Scientist: The target is a CENP-V/GFA domain-containing protein from Methylorubrum extorquens, and the binder is a 75-residue minibinder.

Target sequence: MRYEIRSPPLRVTLCHCRFCQRTTGSSHLVEPLFDRADLHVTAGVPTVYRHRSEGSGRHLDLHFCPVCGTTLFMTFERFPGLCGVYAGTLDDPAAIEVRPDNAKQVFVASARPEAVLLPGLATFAGPAMDAAGVPHAPRVHDAPQIVGRRGCEPLPGDDAQPR

Starting design: NRKEEALREIHKILFRKFGDSVAYMLNDEKFRFILSKFGIDEEEFKKLGDAQKAMEYFAKNFSEEDLEEMLSLLR

Modelled complex:
Amino acid sequence: MRYEIRSPPLRVTLCHCRFCQRTTGSSHLVEPLFDRADLHVTAGVPTVYRHRSEGSGRHLDLHFCPVCGTTLFMTFERFPGLCGVYAGTLDDPAAIEVRPDNAKQVFVASARPEAVLLPGLATFAGPAMDAAGVPHAPRVHDAPQIVGRRGCEPLPGDDAQPR
Amino acid sequence: NRKEEALREIHKILFRKFGDSVAYMLNDEKFRFILSKFGIDEEEFKKLGDAQKAMEYFAKNFSEEDLEEMLSLLR
């Protein structure tokens, strides 16, 4: 199963929610976001698992290779024009730049205690905005931050919902 | 079709610059000027909340020609 995307990412989300931890088997997902129309499956047929968020009740679809089990990208009921790619599944993952002007760190309240948060990025304890679309205030650190129980203050979000 | 392509390109530009939230779009003076040019009330636009809702609003309320003009102003 292969896919390609010919455009740069629109933005990049580093998501530490429990769902992303489970689906990556890692501390977080590095998720470049693209226009769904720019993603083309070039070989094989992905299997789709439809996940219902326990918080919002909305669905997202995980697209994975039925032969090797690799989760490749997700699509969203709430944002049907977008897709989120699992950056580690790209042939050249280093081509995805993570910069203060294009990236954010979300759900860091759920982050593993040994996780290191990047300096300079907008950082949120939960989602970056509430259900009405009102943005939460970000925290931006000057130096790398080890999450630790005392090193990561939760920002109360109205809807700190996992994916 | 050309309307859908214009909408996709508008969405890419806005999402790249401002992310998900309409509130961030409304902090940008160039974007606010564009809204004014198309007769869009900022307070009503603010209520849309996120970029997906903003694109649905544009699709519902504007012609292909209007969206192509909006795109040219954003570029």

How does it sit?

Colleague: All structures and binding effects here are computed, not measured. From the binder's first helix, H11, K12, F15 and R16 cover target strands around L10, R11, L33 and L82, and K12 pairs with the target's D38. Binder loop residues D20 and D50 form salt bridges to the target's K104 and R78. The binder's S21, A23 and Y24 meet the target loop carrying G133 and P135, while its Q52 rests against the target's F79 and P80.

Scientist: Give a verdict on R8K: tighter, looser, or the same binding?

Colleague: Much looser, as predicted. R8, in the first helix, only grazes the target's D35 and A37, yet with lysine no reliable complex emerges. The charge is conserved, so arginine's reach or hydrogen bonding may matter, but such light contacts don't explain the loss.

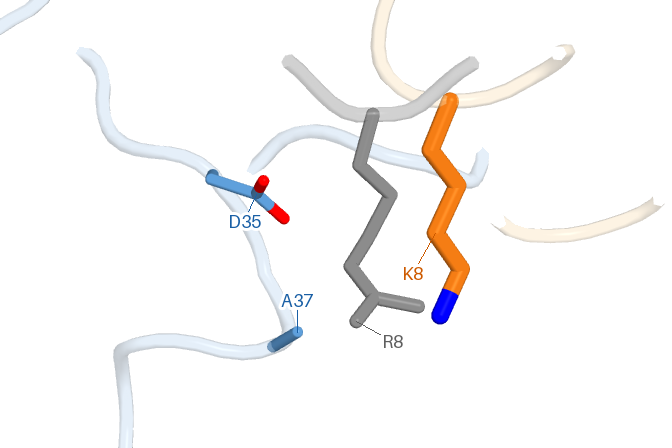
R8K near target D35 and A37, with the old side chain gray, the new one orange and target residues blue. Only one of the repeated predictions is pictured each time, with dashes for its possible hydrogen bonds; the text goes by what most predictions agree on, which may be fewer bonds.

Scientist: How does F15Q with R16I stack up against the parent sequence?

Colleague: Far behind in predicted binding, with no dependable placement. F15 nestles among the target's L10, R11, L33 and L82, while R16 touches L10 and makes a backbone hydrogen bond with R11. Polar glutamine probably suits that greasy patch poorly, though either mutation could be responsible.

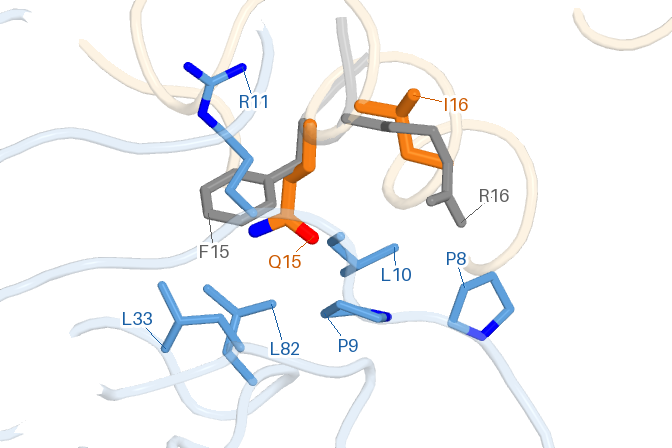
F15Q and R16I laid onto the parent's pose, near target L10, R11, L33 and L82.

Scientist: Is binding gained or reduced with F15V alone?

Colleague: Sharply reduced in the prediction, and the pose is uncertain. Valine is hydrophobic but probably too small to span the target's L10, L33 and L82 as the ring does.

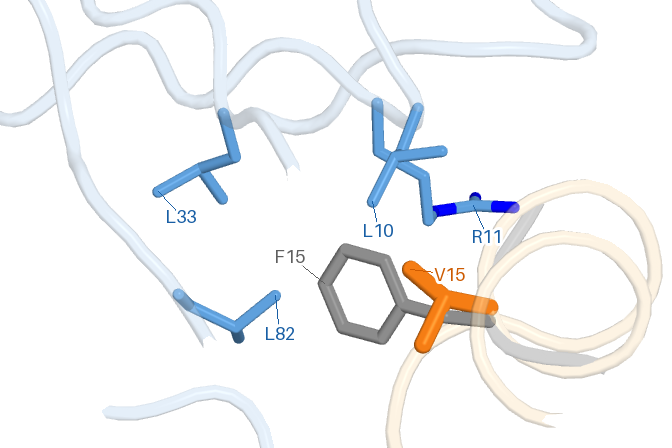
F15V laid onto the parent's pose, near target L10, R11, L33 and L82.

Scientist: What's the verdict on S21V?

Colleague: Predicted to be looser. This loop serine hydrogen-bonds to the backbone of the target's G133. Valine has no hydroxyl to offer, which may be why the candidate finds no clear docking position.

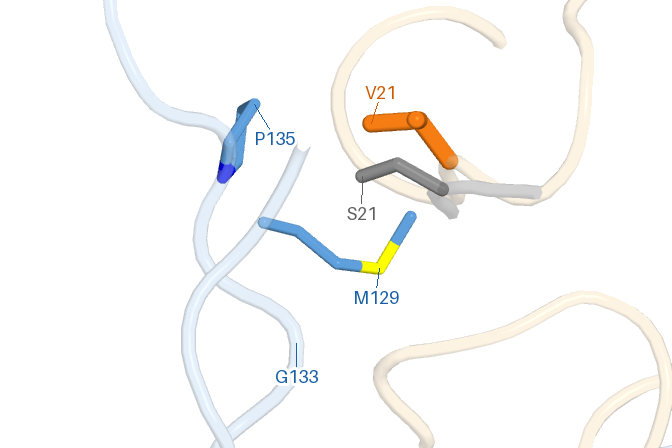
S21V beside target M129, G133 and P135.

Scientist: How does R8Y with D20N compare?

Colleague: It's computed to fall far behind, without a trustworthy pose. Asparagine removes the charge that pairs D20 with the target's K104, and tyrosine removes a positive charge near the target's D35. Either could hurt.

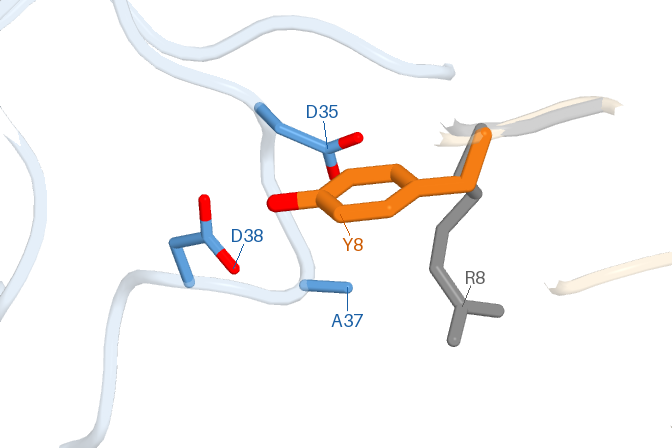
R8Y laid onto the parent's pose, near target D35, A37 and D38.

Scientist: Do R8F and D50S gain or lose binding?

Colleague: They're predicted to lose a great deal, leaving the placement unresolved. Serine cannot replace D50's salt bridge to the target's R78, and phenylalanine puts a nonpolar ring near target acids. Their effects can't be separated.

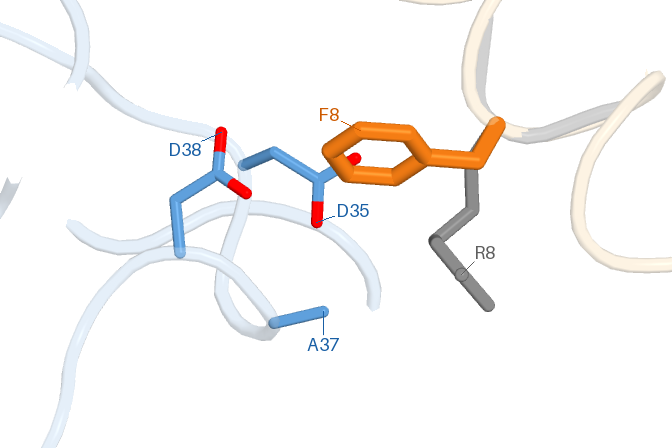
R8F laid onto the parent's pose, near target D35, A37 and D38.

Scientist: Tighter or looser with Q52E?

Colleague: Much looser in the prediction, with no settled complex. Q52, in the fifth helix, lies against the target's F79 and P80. Glutamate has nearly the same shape, so the likely cost is a charge against that nonpolar surface.

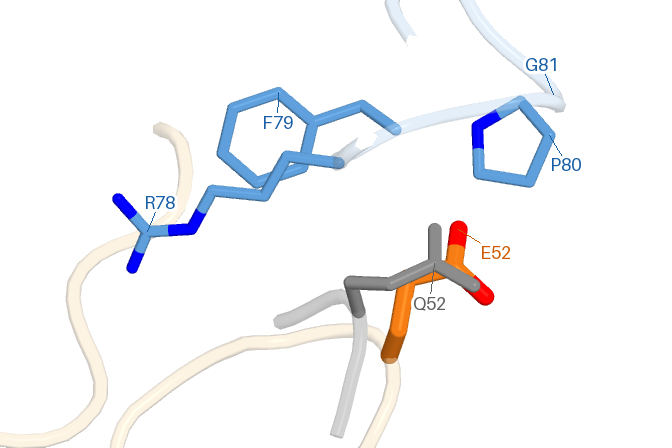
Q52E beside target R78, F79, P80 and G81.

Scientist: Where does R16D with Y24H stand?

Colleague: Far behind the parent sequence in modelled binding, and it can't be placed reliably. Aspartate shortens the side chain lying along the target's L10 and reverses its charge. Histidine offers the target's P135 a smaller ring. Both are plausible costs.

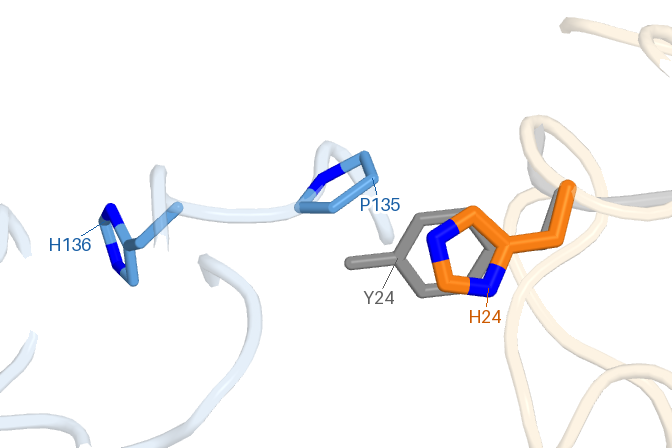
Y24H laid onto the parent's pose, near target P135 and H136.

Scientist: Is binding gained or reduced with F18Y and A23Y?

Colleague: Gained, according to the prediction, so this becomes the parent sequence. Position 18, in the first helix, only brushes the target's R11 before and after. Position 23, in the second helix, keeps its contact with the target's P135. Aromatic rings stack well against proline, which might help, but neither mutation is isolated.

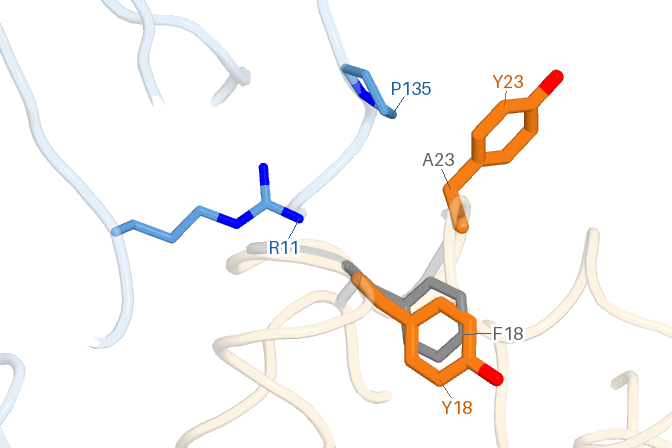
A23Y and F18Y with target R11 and P135.

Scientist: Your verdict on D20E?

Colleague: Predicted to be tighter, and it's carried forward. Both acids pair with the target's K104 and touch its M129. With the partners unchanged, I can only infer that the extra methylene lets the carboxylate reach more comfortably.

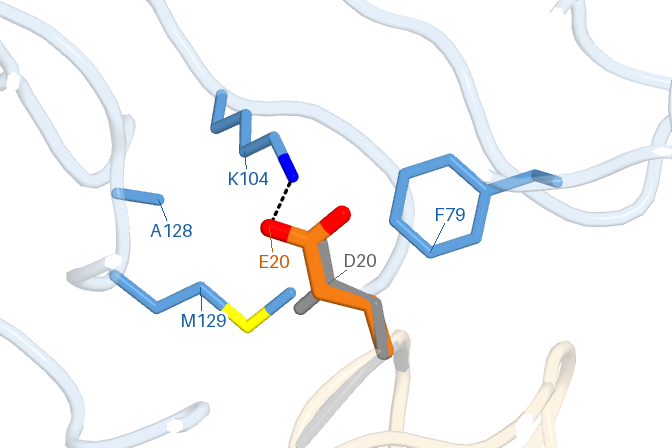
D20E among target F79, K104, A128 and M129.

Scientist: How does H11F with Y23H stack up?

Colleague: Ahead in predicted binding, making it the new parent sequence. The binder's F11 keeps histidine's contact with the target's L82 and adds F79, a natural fit for a nonpolar ring. H23 holds the target's V134 and P135 but gives up the G133 contact that Y23 has in the preceding design. Elsewhere, K12 gains a salt bridge to the target's D35, E20 reaches F79, and R16 loses a hydrogen bond to the backbone of the target's P8. The credit belongs to the pair.

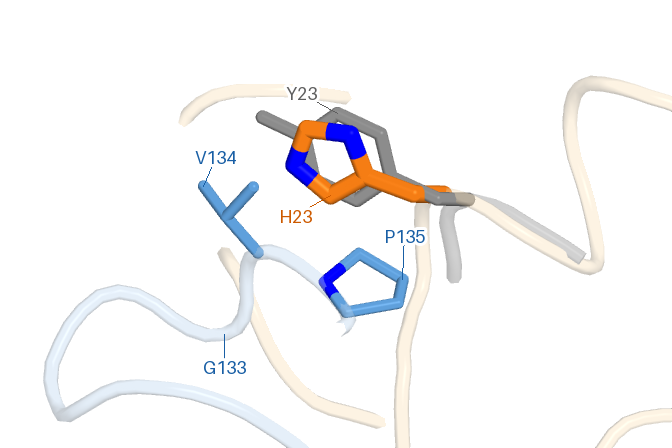
Y23H beside target G133, V134 and P135.

Scientist: Gained or reduced with E20D and Y24V?

Colleague: Greatly reduced, as modelled. D20 still touches the target's F79 and M129, but its salt bridge switches from K104 to R78. V24 scarcely reaches the target's P135. Farther away, the binder's R8 loses the target's A37 and D38, and K12 also loses D38. The shorter acid fits the earlier preference for glutamate, though valine may contribute.

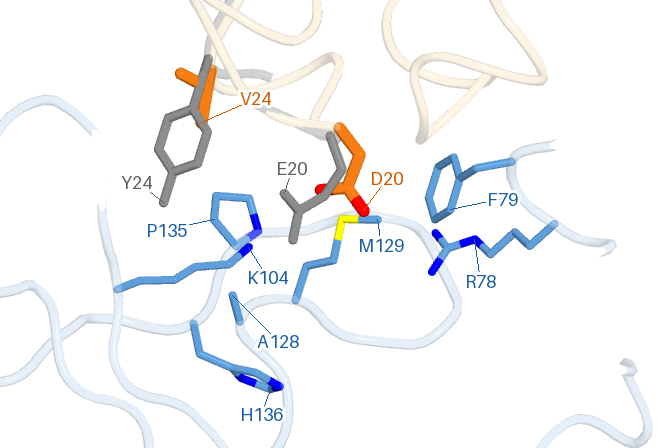
E20D and Y24V with target R78, F79, K104, M129 and P135.

Scientist: What's your call on K12P?

Colleague: Far looser by prediction, with no credible pose. K12 lies against the target's L10 and bridges to D35 and D38. Proline removes the charge and probably distorts the first helix.

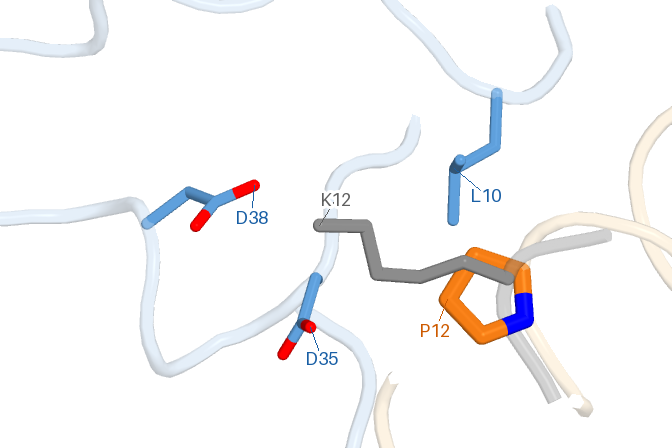
K12P laid onto the parent's pose, near target L10, D35 and D38.

Scientist: How does R8E with E20V compare with the parent sequence?

Colleague: It's expected to bind far more weakly. In this parent, R8 forms salt bridges with the target's D35 and D38. Glutamate, probably repelled, makes no lasting contact. V20 still touches the target's F79 and M129 but cannot pair with K104. The binder's F11 also loses F79, and S21 stops resting on P135.

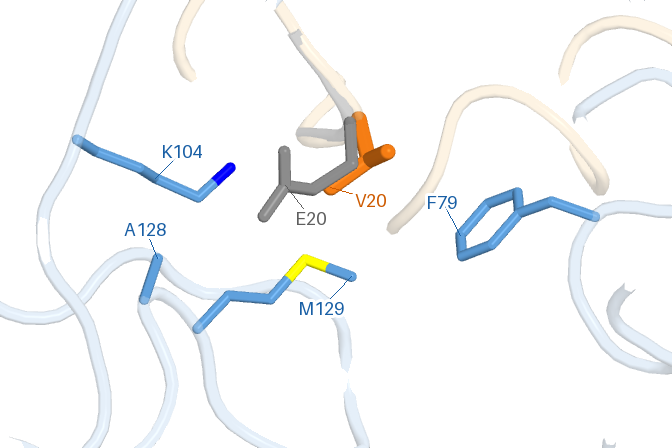
E20V among target F79, K104, A128 and M129.

Scientist: Do F11V and G49Y gain or reduce binding?

Colleague: They reduce predicted binding heavily, and no clear arrangement emerges. Valine removes the ring that meets the target's F79 and L82. The binder's G49 sits in a loop skimming the target's A132 and G133, where tyrosine may not fit. Either could be the cause.

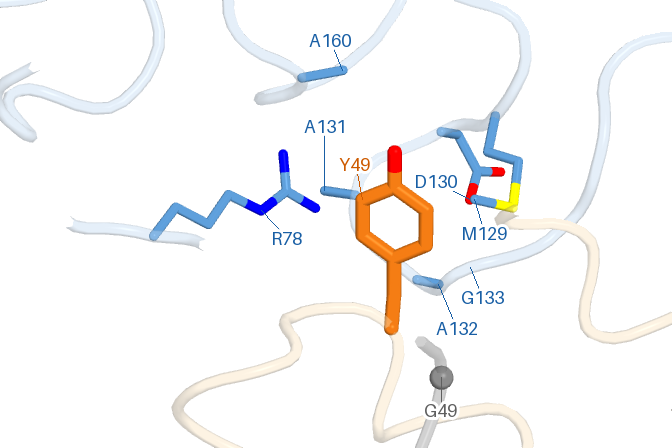
G49Y near target R78, M129, A132 and G133.

Scientist: And the verdict on R8A with K17A?

Colleague: Looser, the prediction says. A8 no longer holds the target's D35, A37 or D38. In the same helix, K17 only grazes the target's R11, while A17 makes a backbone hydrogen bond with it. That apparently doesn't offset the lost salt bridges, though neither mutation is tested alone.

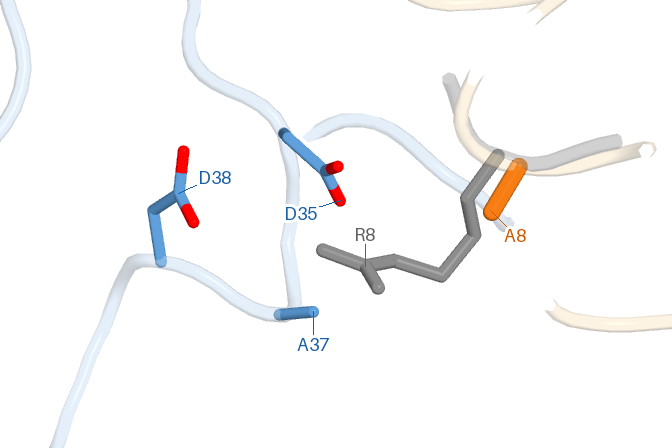
R8A near target D35, A37 and D38.

Scientist: Which design is best overall?

Colleague: The one carrying H11F, F18Y, D20E and A23H. It's predicted to bind far better than the start, with a confidently modelled interface.

Its sequence: NRKEEALREIFKILFRKYGESVHYMLNDEKFRFILSKFGIDEEEFKKLGDAQKAMEYFAKNFSEEDLEEMLSLLR

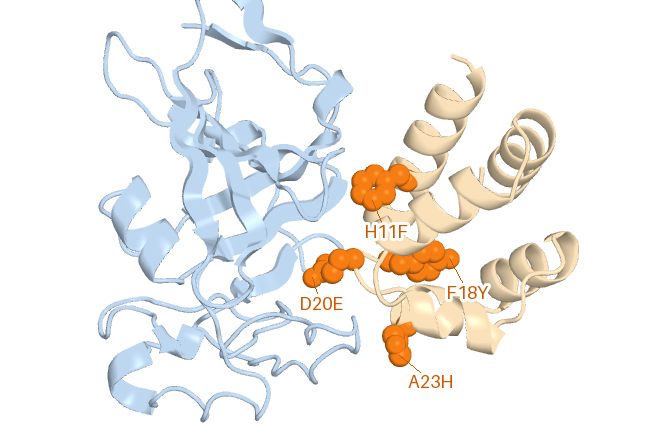
The final complex, with the target pale blue, the binder pale orange and side chains that differ from the start as orange spheres.

Scientist: So what does this target want from a binder?

Colleague: The predictions favor a helix with phenylalanines at 11 and 15, covering the target's L10, L33, F79 and L82, and with R8 and K12 facing its D35 and D38. R16 lies alongside, against the target's L10 and R11. They favor glutamate at binder position 20 for the target's K104, and a hydroxyl at 21 for its G133 backbone. The best design also has rings at 23 and 24 against the target's P135, D50 paired with its R78, and neutral Q52 against its F79 and P80.

Single mutations argue against a small side chain at 15, proline at 12, valine at 21, a negative charge at 52 and even lysine at 8. Shrinking 11 or 24, replacing R16, removing the acid at 20 or 50, and adding bulk at 49 also look unfavorable, but that evidence comes only from paired mutations.